Client: Which surface of this Streptomyces ester cyclase does the minibinder cover?

Target: MTRAEELARRFYEAFDTDNPDLLDETLATNWTPQPPVPGNPGGPEGQKQTLRMLHSVFEDLRYTVEEVVVSGDTAAVRARLSGRQTGEFLGVPPTGRHIEMMTMEIHHIAADRISTTWHVEDFFGALQQMTGPAPA

Starting binder: MKFSDEEELEIMEEVHDRMEEYVEEHDLGFAPDTVFDQLESMWEKRDEIGEEMFFLAFKFMVEAFYDVAKDPELKELLKQ

This is the structural model for those sequences.
């Protein structure tokens, strides 16, 4: 496993195992999500806030890496975030439903840390699961 | 590339428009521009990210939206 893949997988492991301290070993101190997350300062402390928020919204949270593609100092990751929605998410009150949301991140590595993460989340799919017909 | 730059932008706009319709119909507080800004940010960096990696990300997102549209109840909500 390359170092780029190792760092990329650790990014998700921190969430999956509820271990925010892994982010100090994974993210640069000036780490930036692209686009920036409103109200979030970035860096390891910013991503720890996101970790805590997601665990407060979802019970039995899992963040599973499904594919990693590495090219030089860049790692593209397809992942799946899942859990039971017990807190407000995307403006939707708790539904108690199991939600699965795909994410795609592209991480740039510099100085043995993730320095930048371009990110997109399937928020539309999540909204539809929370507000649509309950699965059978 | 499987799509031209113009085709990719049109697909991104269609994704945004579908989300906007859904959010409005259900009176949700979510801002669909959030997802469009994420896709646009990747799009603007496509040369830096690399053509192969960008294509995988773009293809995956398009397929996710089409897979949702195959659900008959969700297709009705999306007004395809």
């Amino acid at each position: 496993m390359t170092r780029a893949e190792e760092l990329a997988r650790r990014f998700y492991e921190a969430f999956d195992t509820d271990n925010p301290d892994l982010l100090d070993e994974t993210l640069a101190t000036n780490w930036t999500p692209q686009p920036p997350v409103p109200g979030n300062p970035g860096g390891p402390e910013g991503q720890k806030q996101t970790l805590r928020m997601l665990h407060s919204v979802f019970e039995d949270l899992r963040y599973t890496v499904e594919e990693v593609v590495v090219s030089g100092d860049t790692a593209a990751v397809r992942a799946r975030l899942s859990g039971r929605q017990t807190g407000e998410f995307l403006g939707v009150p708790p539904t108690g439903r199991h939600i699965e949301m795909m994410t795609m991140e592209i991480h740039h590595i510099a100085a043995d840390r993730i320095s930048t993460t371009w990110h997109v989340e399937d928020f539309f799919g999540a909204l539809q699961q929370m507000t649509g017909p309950a699965p059978a | 590339m499987k799509f031209s730059d113009e085709e990719e932008l049109e697909i991104m706009e269609e994704v945004h428009d579908r989300m906007e319709e859904y959010v409005e119909e259900h009176d949700l507080g979510f801002a669909p521009d959030t997802v469009f800004d994420q896709l646009e940010s990747m799009w603007e960096k496509r040369d830096e990210i690399g053509e192969e990696m960008f294509f995988l990300a773009f293809k995956f997102m398009v397929e996710a939206f089409y897979d949702v549209a195959k659900d008959p109840e969700l297709k009705e909500l999306l007004k395809q």

Consultant: A largely hydrophobic one. The target's strands present Met102, Met104, Ile106, Trp118 and Val120, then polar Glu121 and Asp122 lead into a helix bearing Phe123, Phe124 and Leu127. The structures are predictions, and every change in binding is a computer model's assessment of them, with nothing measured.

Client: The first mutant is p.Leu28Ala/p.Met42Glu. Loop residue Leu28 touches target Thr131, and Met42, in helix 2, lies against target Ile106, Trp118, His119 and Val120.

Consultant: Predicted binding is reduced, and no reliable pose emerges. A charge on that greasy patch may be costly, though shortening Leu28 could also matter.

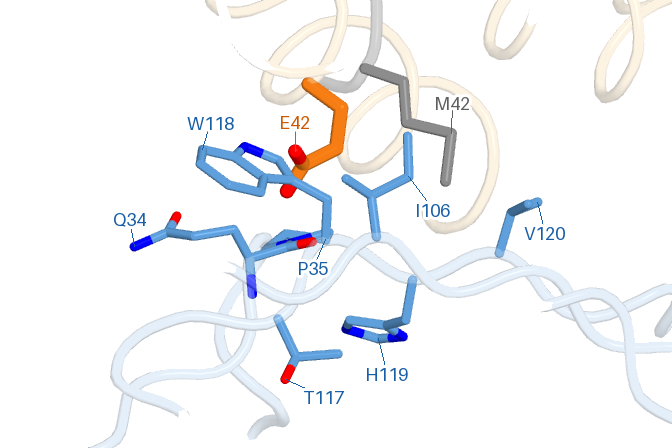
The p.Met42Glu swap, overlaid on the earlier pose, near target Ile106, Trp118 and Val120, with the old side chain gray, the new orange and target residues blue. These views use one predicted model apiece and draw its polar contacts as dashes; the text counts only contacts that most of the models share.

Client: And p.Gln38Tyr/p.Val68Leu? Gln38, in helix 2, meets target Pro35, His119 and Val120 and hydrogen-bonds to Glu121, including its backbone. Val68, in helix 3, grazes target Gln128.

Consultant: The calculation disfavors it, and the placement is uncertain. Tyrosine probably cannot reproduce the amide's hydrogen bonds.

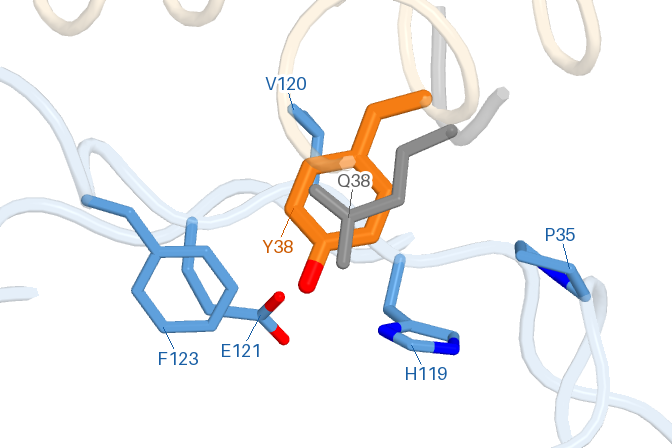
The p.Gln38Tyr swap, overlaid on the earlier pose, near target Pro35 and Glu121.

Client: What about p.Phe30Met/p.Ile49Leu? Loop residue Phe30 nestles among target Leu90, Phe123 and Leu127; Ile49, in helix 2, touches target Ile106.

Consultant: The predicted effect is negative, with no dependable complex. Both swaps stay hydrophobic, so shape may matter, perhaps the flat ring at binder position 30.

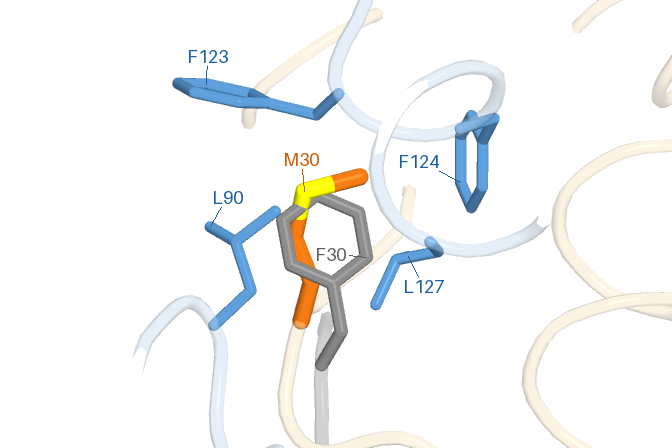
The p.Phe30Met swap with target Leu90, Phe123 and Leu127.

Client: Take p.Gln38Asn/p.Met42Lys, changing the partners of target Glu121 and Trp118.

Consultant: Predicted affinity decreases, and the pose is unresolved. Asparagine may be too short to reach target Glu121, while lysine, like glutamate, brings charge to a nonpolar patch.

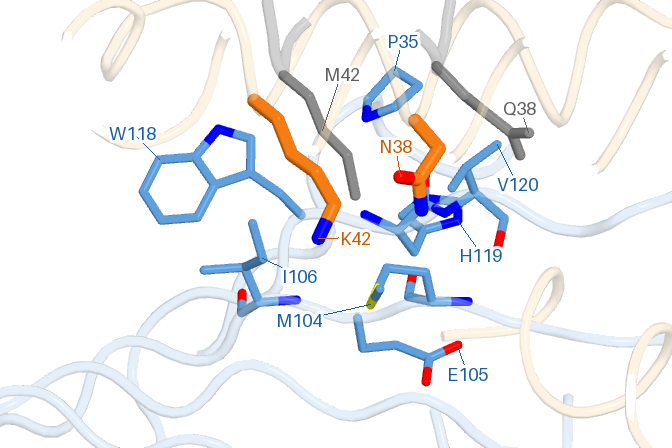
The p.Gln38Asn/p.Met42Lys swaps, overlaid on the earlier pose, near target Ile106, Trp118 and Val120.

Client: Next is p.Arg18Met/p.Val35Phe/p.Met53Leu/p.Phe60Ile. Arg18 brushes target Phe124, and Val35 touches target Phe123. In helix 3, Met53 covers target Val69 to Ser71 and Thr74 to Ala76, while Phe60 meets target Arg78, Met102 and Met104.

Consultant: It is disfavored by the calculation and has no trustworthy pose. Crowding at binder position 35 or losing the ring at 60 could be responsible.

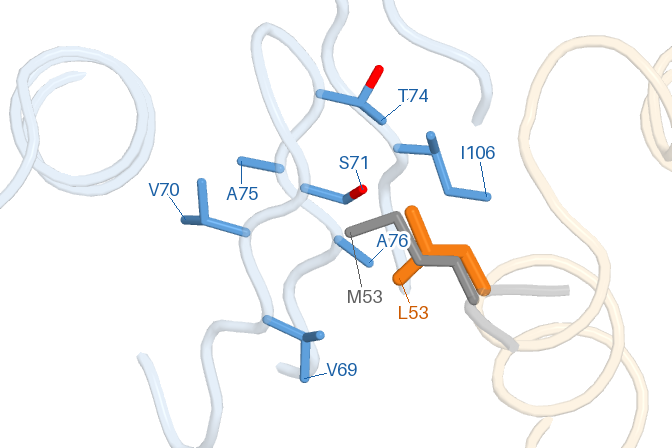
The p.Met53Leu swap with target Val69, Ser71 and Thr74.

Client: How does p.Lys45Asp/p.Ala64Gln fare? Lys45, in helix 2, rests on target Trp118, and Ala64, in helix 3, just reaches target Asp122.

Consultant: Predicted binding is greatly improved, making this the incumbent. Asp45 keeps the contact with target Trp118 and adds a hydrogen bond. Gln64 reaches target Met102 and hydrogen-bonds to Asp122. Binder Leu56 and Ala57 also pick up target Val69 and Ile106, respectively. The added polar pairings plausibly help, but neither swap is isolated.

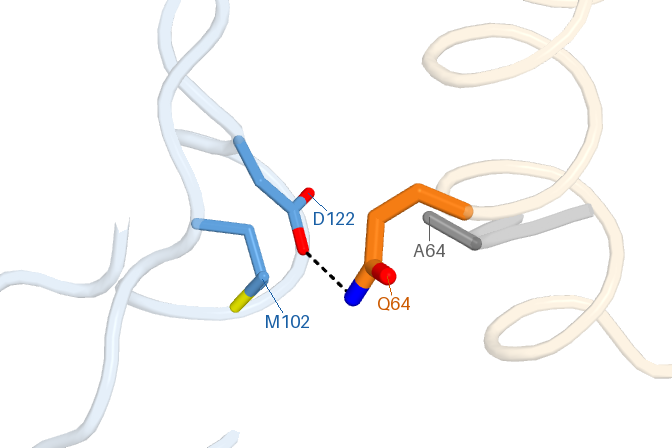
The p.Ala64Gln swap with target Met102 and Asp122.

Client: On that background, p.Met19Leu/p.Met53Pro/p.Met61Gln/p.Glu73Lys? Met19, in helix 1, touches target Phe124; Met53 covers the target's Val69 to Ala76 stretch; Met61, in helix 3, meets target Met104, Val120 and Asp122. Glu73 has no steady partner.

Consultant: The predicted effect is positive, and all four are carried forward. Leu19 keeps target Phe124, Pro53 touches target Ser71 and Ile106, Gln61 retains target Val120, and Lys73 stays free. Binder Phe60 gains target Thr103 and Val120, although other contacts go, including binder Gln38's bond to the Glu121 backbone. Proline, early in helix 3, may help that helix sit differently.

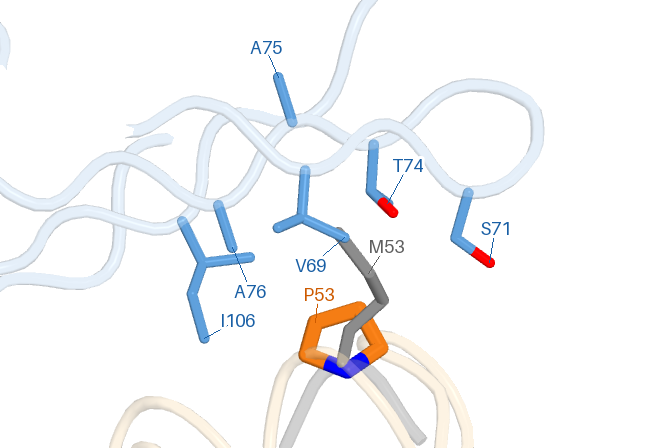
The p.Met53Pro swap with target Ser71 and Ile106.

Client: Now p.Gln64Arg/p.Phe65Met. These helix 3 neighbors lie against target Asp122 and Phe124, respectively.

Consultant: Predicted affinity decreases sharply. Arg64 forms a salt bridge with target Asp122 and Met65 still touches target Phe124, but binder Met42 and Leu56 lose target Ile106 and Val69. The charge pair may not repay its desolvation, or the aromatic ring may be missed.

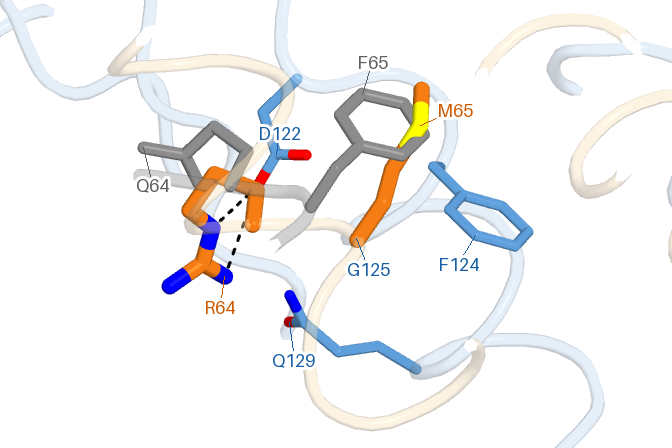
The p.Gln64Arg/p.Phe65Met swaps with target Asp122 and Phe124.

Client: Consider p.Glu48Ile/p.Phe60Tyr/p.Gln64Leu/p.Phe65Met. Glu48, in helix 2, touches target Trp118, and Phe60 spans target Met102, Thr103, Met104 and Val120. The other two face target Asp122 and Phe124.

Consultant: The calculation strongly disfavors it. Ile48 and Met65 keep their partners and Leu64 shifts to target Met102, but Tyr60 holds no steady contact. Its hydroxyl may be unwelcome on that nonpolar surface.

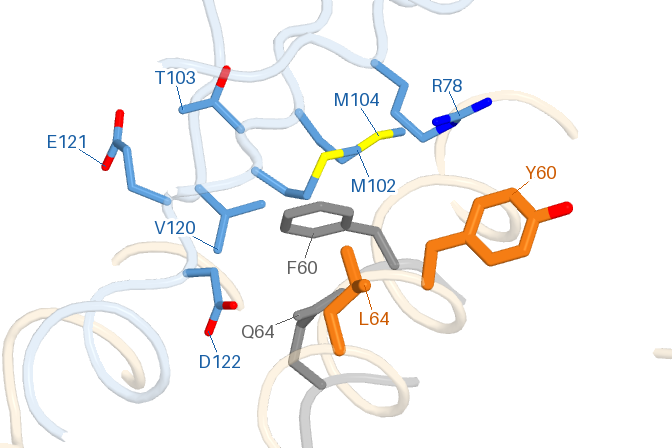
The p.Phe60Tyr/p.Gln64Leu swaps with target Met102, Met104, Val120 and Asp122.

Client: And p.Tyr22Gln/p.Phe60Tyr? Besides the change at Phe60, this replaces a helix 1 ring that lies along target Phe124, Leu127 and Gln128 and hydrogen-bonds to Thr131.

Consultant: Predicted binding is greatly reduced, without a credible pose. The hydroxyl at binder position 60 is again suspect, and glutamine probably covers the target helix less well than tyrosine.

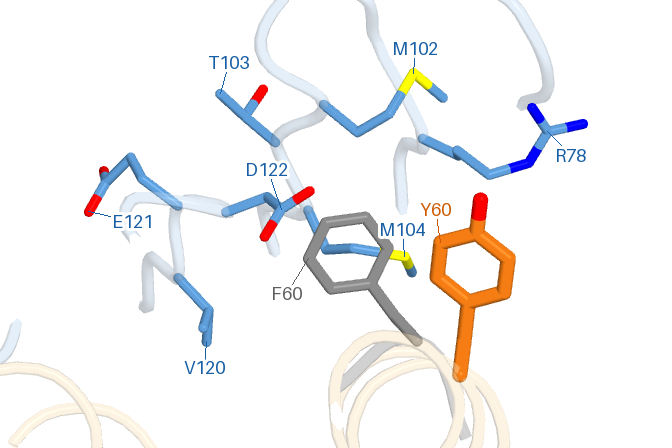
The p.Phe60Tyr swap with target Met102, Met104 and Val120.

Client: What of p.Ser41Leu/p.Pro53Leu? Ser41, in helix 2, skims target Gln34, Pro35 and Trp118; Pro53 touches target Ser71 and Ile106.

Consultant: Predicted binding is essentially unchanged, so the incumbent stays. Leu41 settles against target Gln34 and Pro35, and Leu53 adds target Val69, Thr74 and Ala76. Extra contact at these margins apparently brings little, and proline seems dispensable.

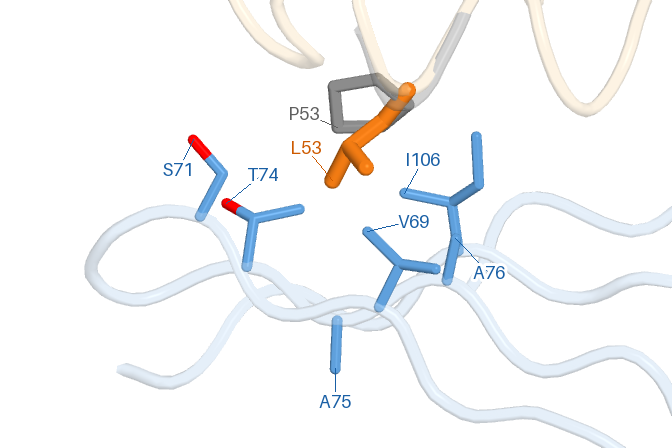
The p.Pro53Leu swap with target Val69, Thr74, Ala76 and Ile106.

Client: Then p.Glu48Arg/p.Ile49Val/p.Glu52Asp/p.Gln64Leu? Glu48 and Ile49 share target Trp118, with Ile49 also on Ile106. Glu52 grazes target Val69, and Gln64 meets target Asp122.

Consultant: The predicted effect is strongly negative, and the binder cannot be placed reliably. Valine may underfill its site, and leucine offers target Asp122 no polar partner, but the causes cannot be separated.

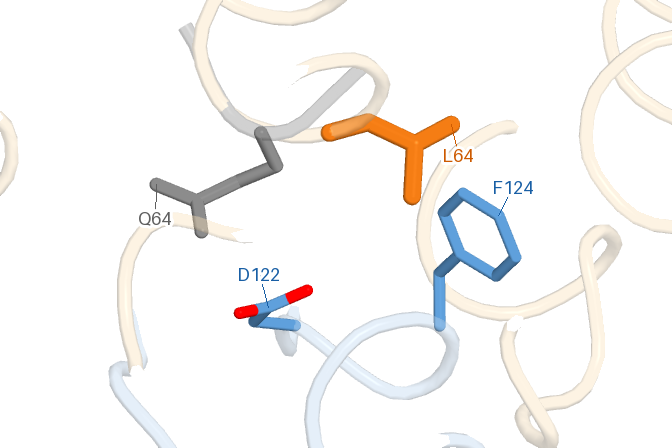
The p.Gln64Leu swap, overlaid on the earlier pose, near target Asp122 and Phe124.

Client: How about p.Asp27Tyr alone? This loop residue has no steady contact with the target.

Consultant: Predicted affinity decreases steeply. Tyr27 makes no steady contact either, so the interface does not explain it. Aspartate might support the loop carrying binder Leu28 and Phe30.

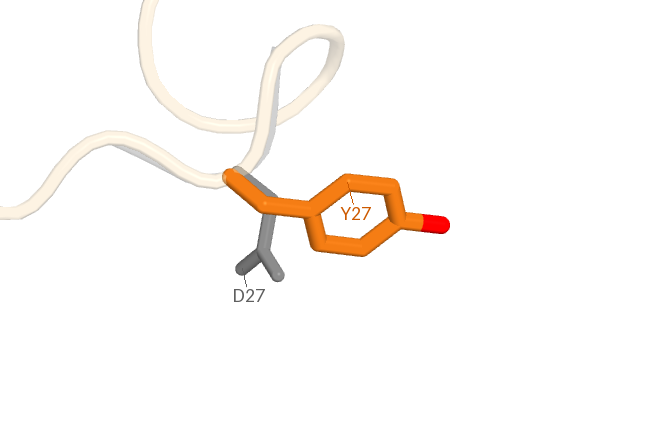
The p.Asp27Tyr swap, with no target residue close enough to draw.

Client: Take p.Ala31Asp/p.Met42Leu. Ala31, in the same loop, lacks a steady partner; Met42 lies against target Ile106, Trp118, His119 and Val120.

Consultant: This is favored by the calculation and becomes the incumbent. Asp31 stays free, and Leu42 keeps target Trp118 and Val120. Binder Gln61 gains a hydrogen bond to the target's Glu121 backbone, while binder Ser41 and Ala57 gain target Pro35 and Ile106. Unlike the charged replacements, leucine preserves nonpolar contact, though Asp31 may share the credit.

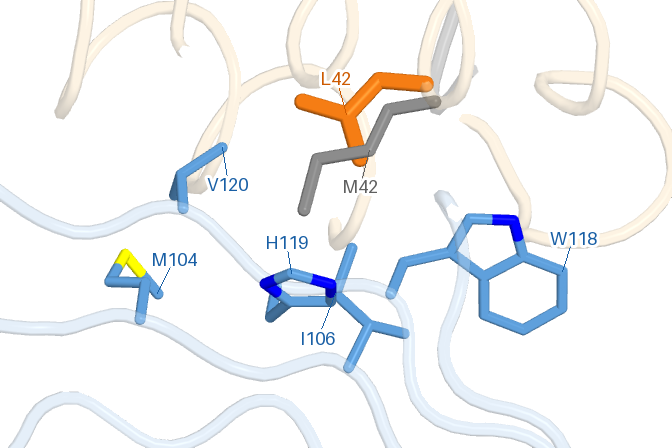
The p.Met42Leu swap with target Trp118 and Val120.

Client: And p.Val23Ser, in helix 1, where valine has no lasting target contact?

Consultant: Predicted affinity increases, so the swap is kept. Ser23 has no steady partner either, but binder Gln38 regains its bond to the target's Glu121 backbone and binder Val68 reaches target Phe124. Contacts with target Val69 and Thr74 lapse. The benefit looks indirect, perhaps from the helices settling differently.

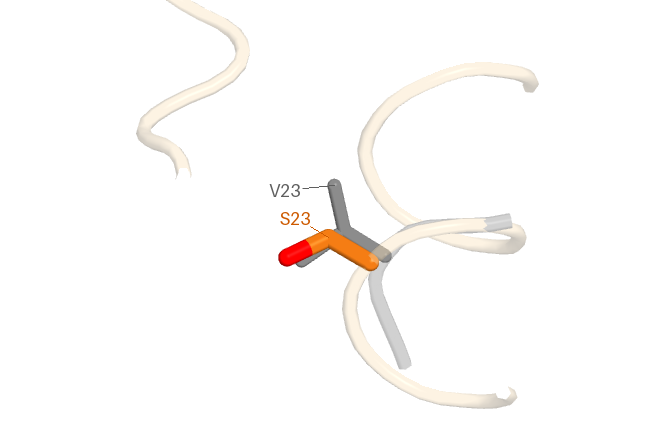
The p.Val23Ser swap, with no target residue close enough to draw.

Client: Next, p.Tyr22His/p.Leu28Ser/p.Gln38Tyr/p.Phe54Leu. Tyr22 and Leu28 both meet target Thr131, Gln38 bonds to target Glu121, and Phe54 brushes target Ile106.

Consultant: Predicted binding is much reduced, and no convincing pose remains. Disturbing the hold on both the target helix and Glu121 probably costs too much.

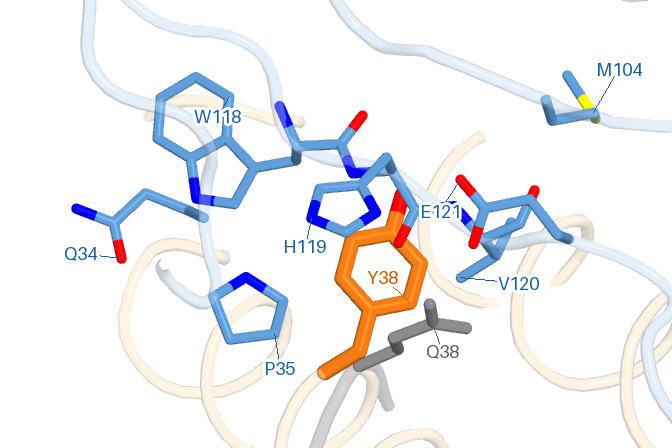
The p.Gln38Tyr swap, overlaid on the earlier pose, near target Pro35, Val120 and Glu121.

Client: What about p.Gln38Phe/p.Gln61Tyr? Both glutamines hydrogen-bond to target Glu121.

Consultant: It is heavily disfavored by the calculation, and the binder adopts a different pose. Phe38 lies among target Met104, Ile106 and Trp118 to Val120, while Tyr61 bonds to the backbone of target Val77 and Glu105. The glutamines probably help fix the original alignment.

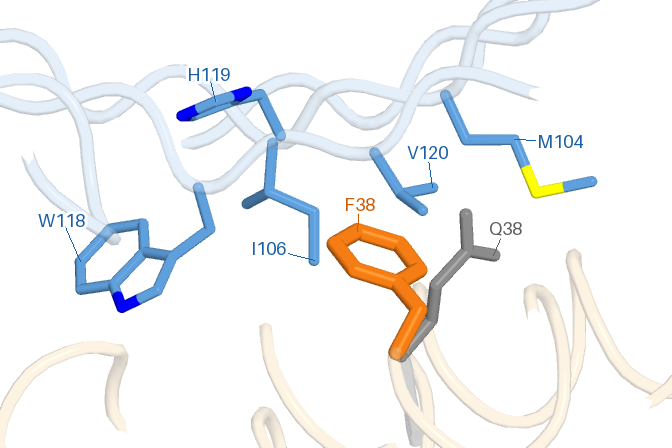
The p.Gln38Phe swap, with the old binder overlaid on the new pose, near target Met104, Ile106 and Trp118.

Client: And p.Gln61Met/p.Gln64Lys? Gln61 bonds to the target's Glu121 backbone, and Gln64 touches target Asp122.

Consultant: The predicted effect is negative. Met61 touches target Val120 without that hydrogen bond, and Lys64 meets target Met102 and Asp122 without a salt bridge. Binder Ala57 and Val68 lose their contacts, though Leu56 regains target Val69. Neutral amides seem better suited here.

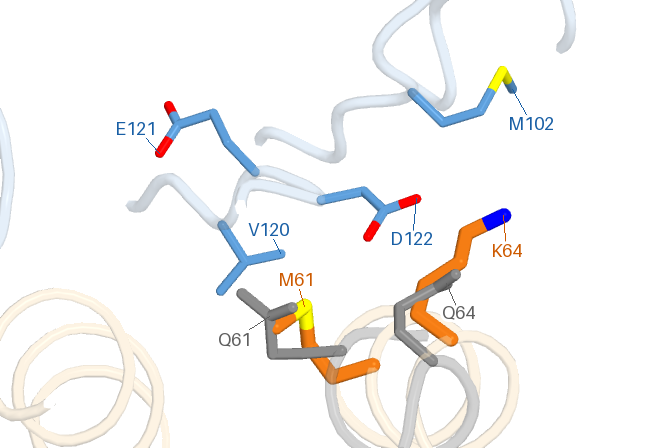
The p.Gln61Met/p.Gln64Lys swaps with target Met102, Val120, Glu121 and Asp122.

Client: Which design comes out best overall?

Consultant: The incumbent, p.Met19Leu/p.Val23Ser/p.Ala31Asp/p.Met42Leu/p.Lys45Asp/p.Met53Pro/p.Met61Gln/p.Ala64Gln/p.Glu73Lys. Its predicted binding is greatly improved over the start, and its modelled interface is confident.

Final binder: MKFSDEEELEIMEEVHDRLEEYSEEHDLGFDPDTVFDQLESLWEDRDEIGEEPFFLAFKFQVEQFYDVAKDPKLKELLKQ

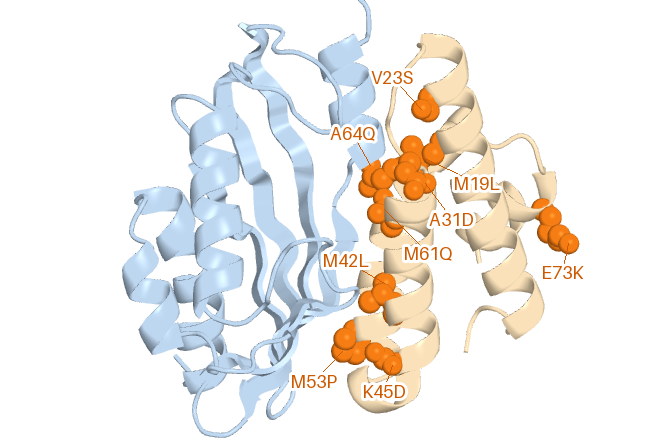
The whole final complex, with the target pale blue, the binder pale orange and side chains that differ from the start as orange spheres.

Client: So what does this target want from a binder?

Consultant: The predictions favor two hydrophobic patches with neutral amides between them. Binder Leu19, Tyr22, Phe30 and Phe65 cover the target helix around Phe123, Phe124 and Leu127. On the target strands, binder Leu42 and Ile49 supply aliphatic contact around Ile106, Trp118 and Val120, and Phe60 lays a plain ring over Met102 and Met104. Binder Asp45 hydrogen-bonds to target Trp118, Gln38 and Gln61 bond to target Glu121, and Gln64 sits against target Asp122.

The predictions disfavor mutants with charge at binder position 42, tyrosine at 60, replacements for those glutamines, or loss of the rings at 22, 30 and 65, though all that evidence comes from combined swaps. Away from the contacts, single swaps favor serine over valine at binder position 23 and aspartate over tyrosine at 27.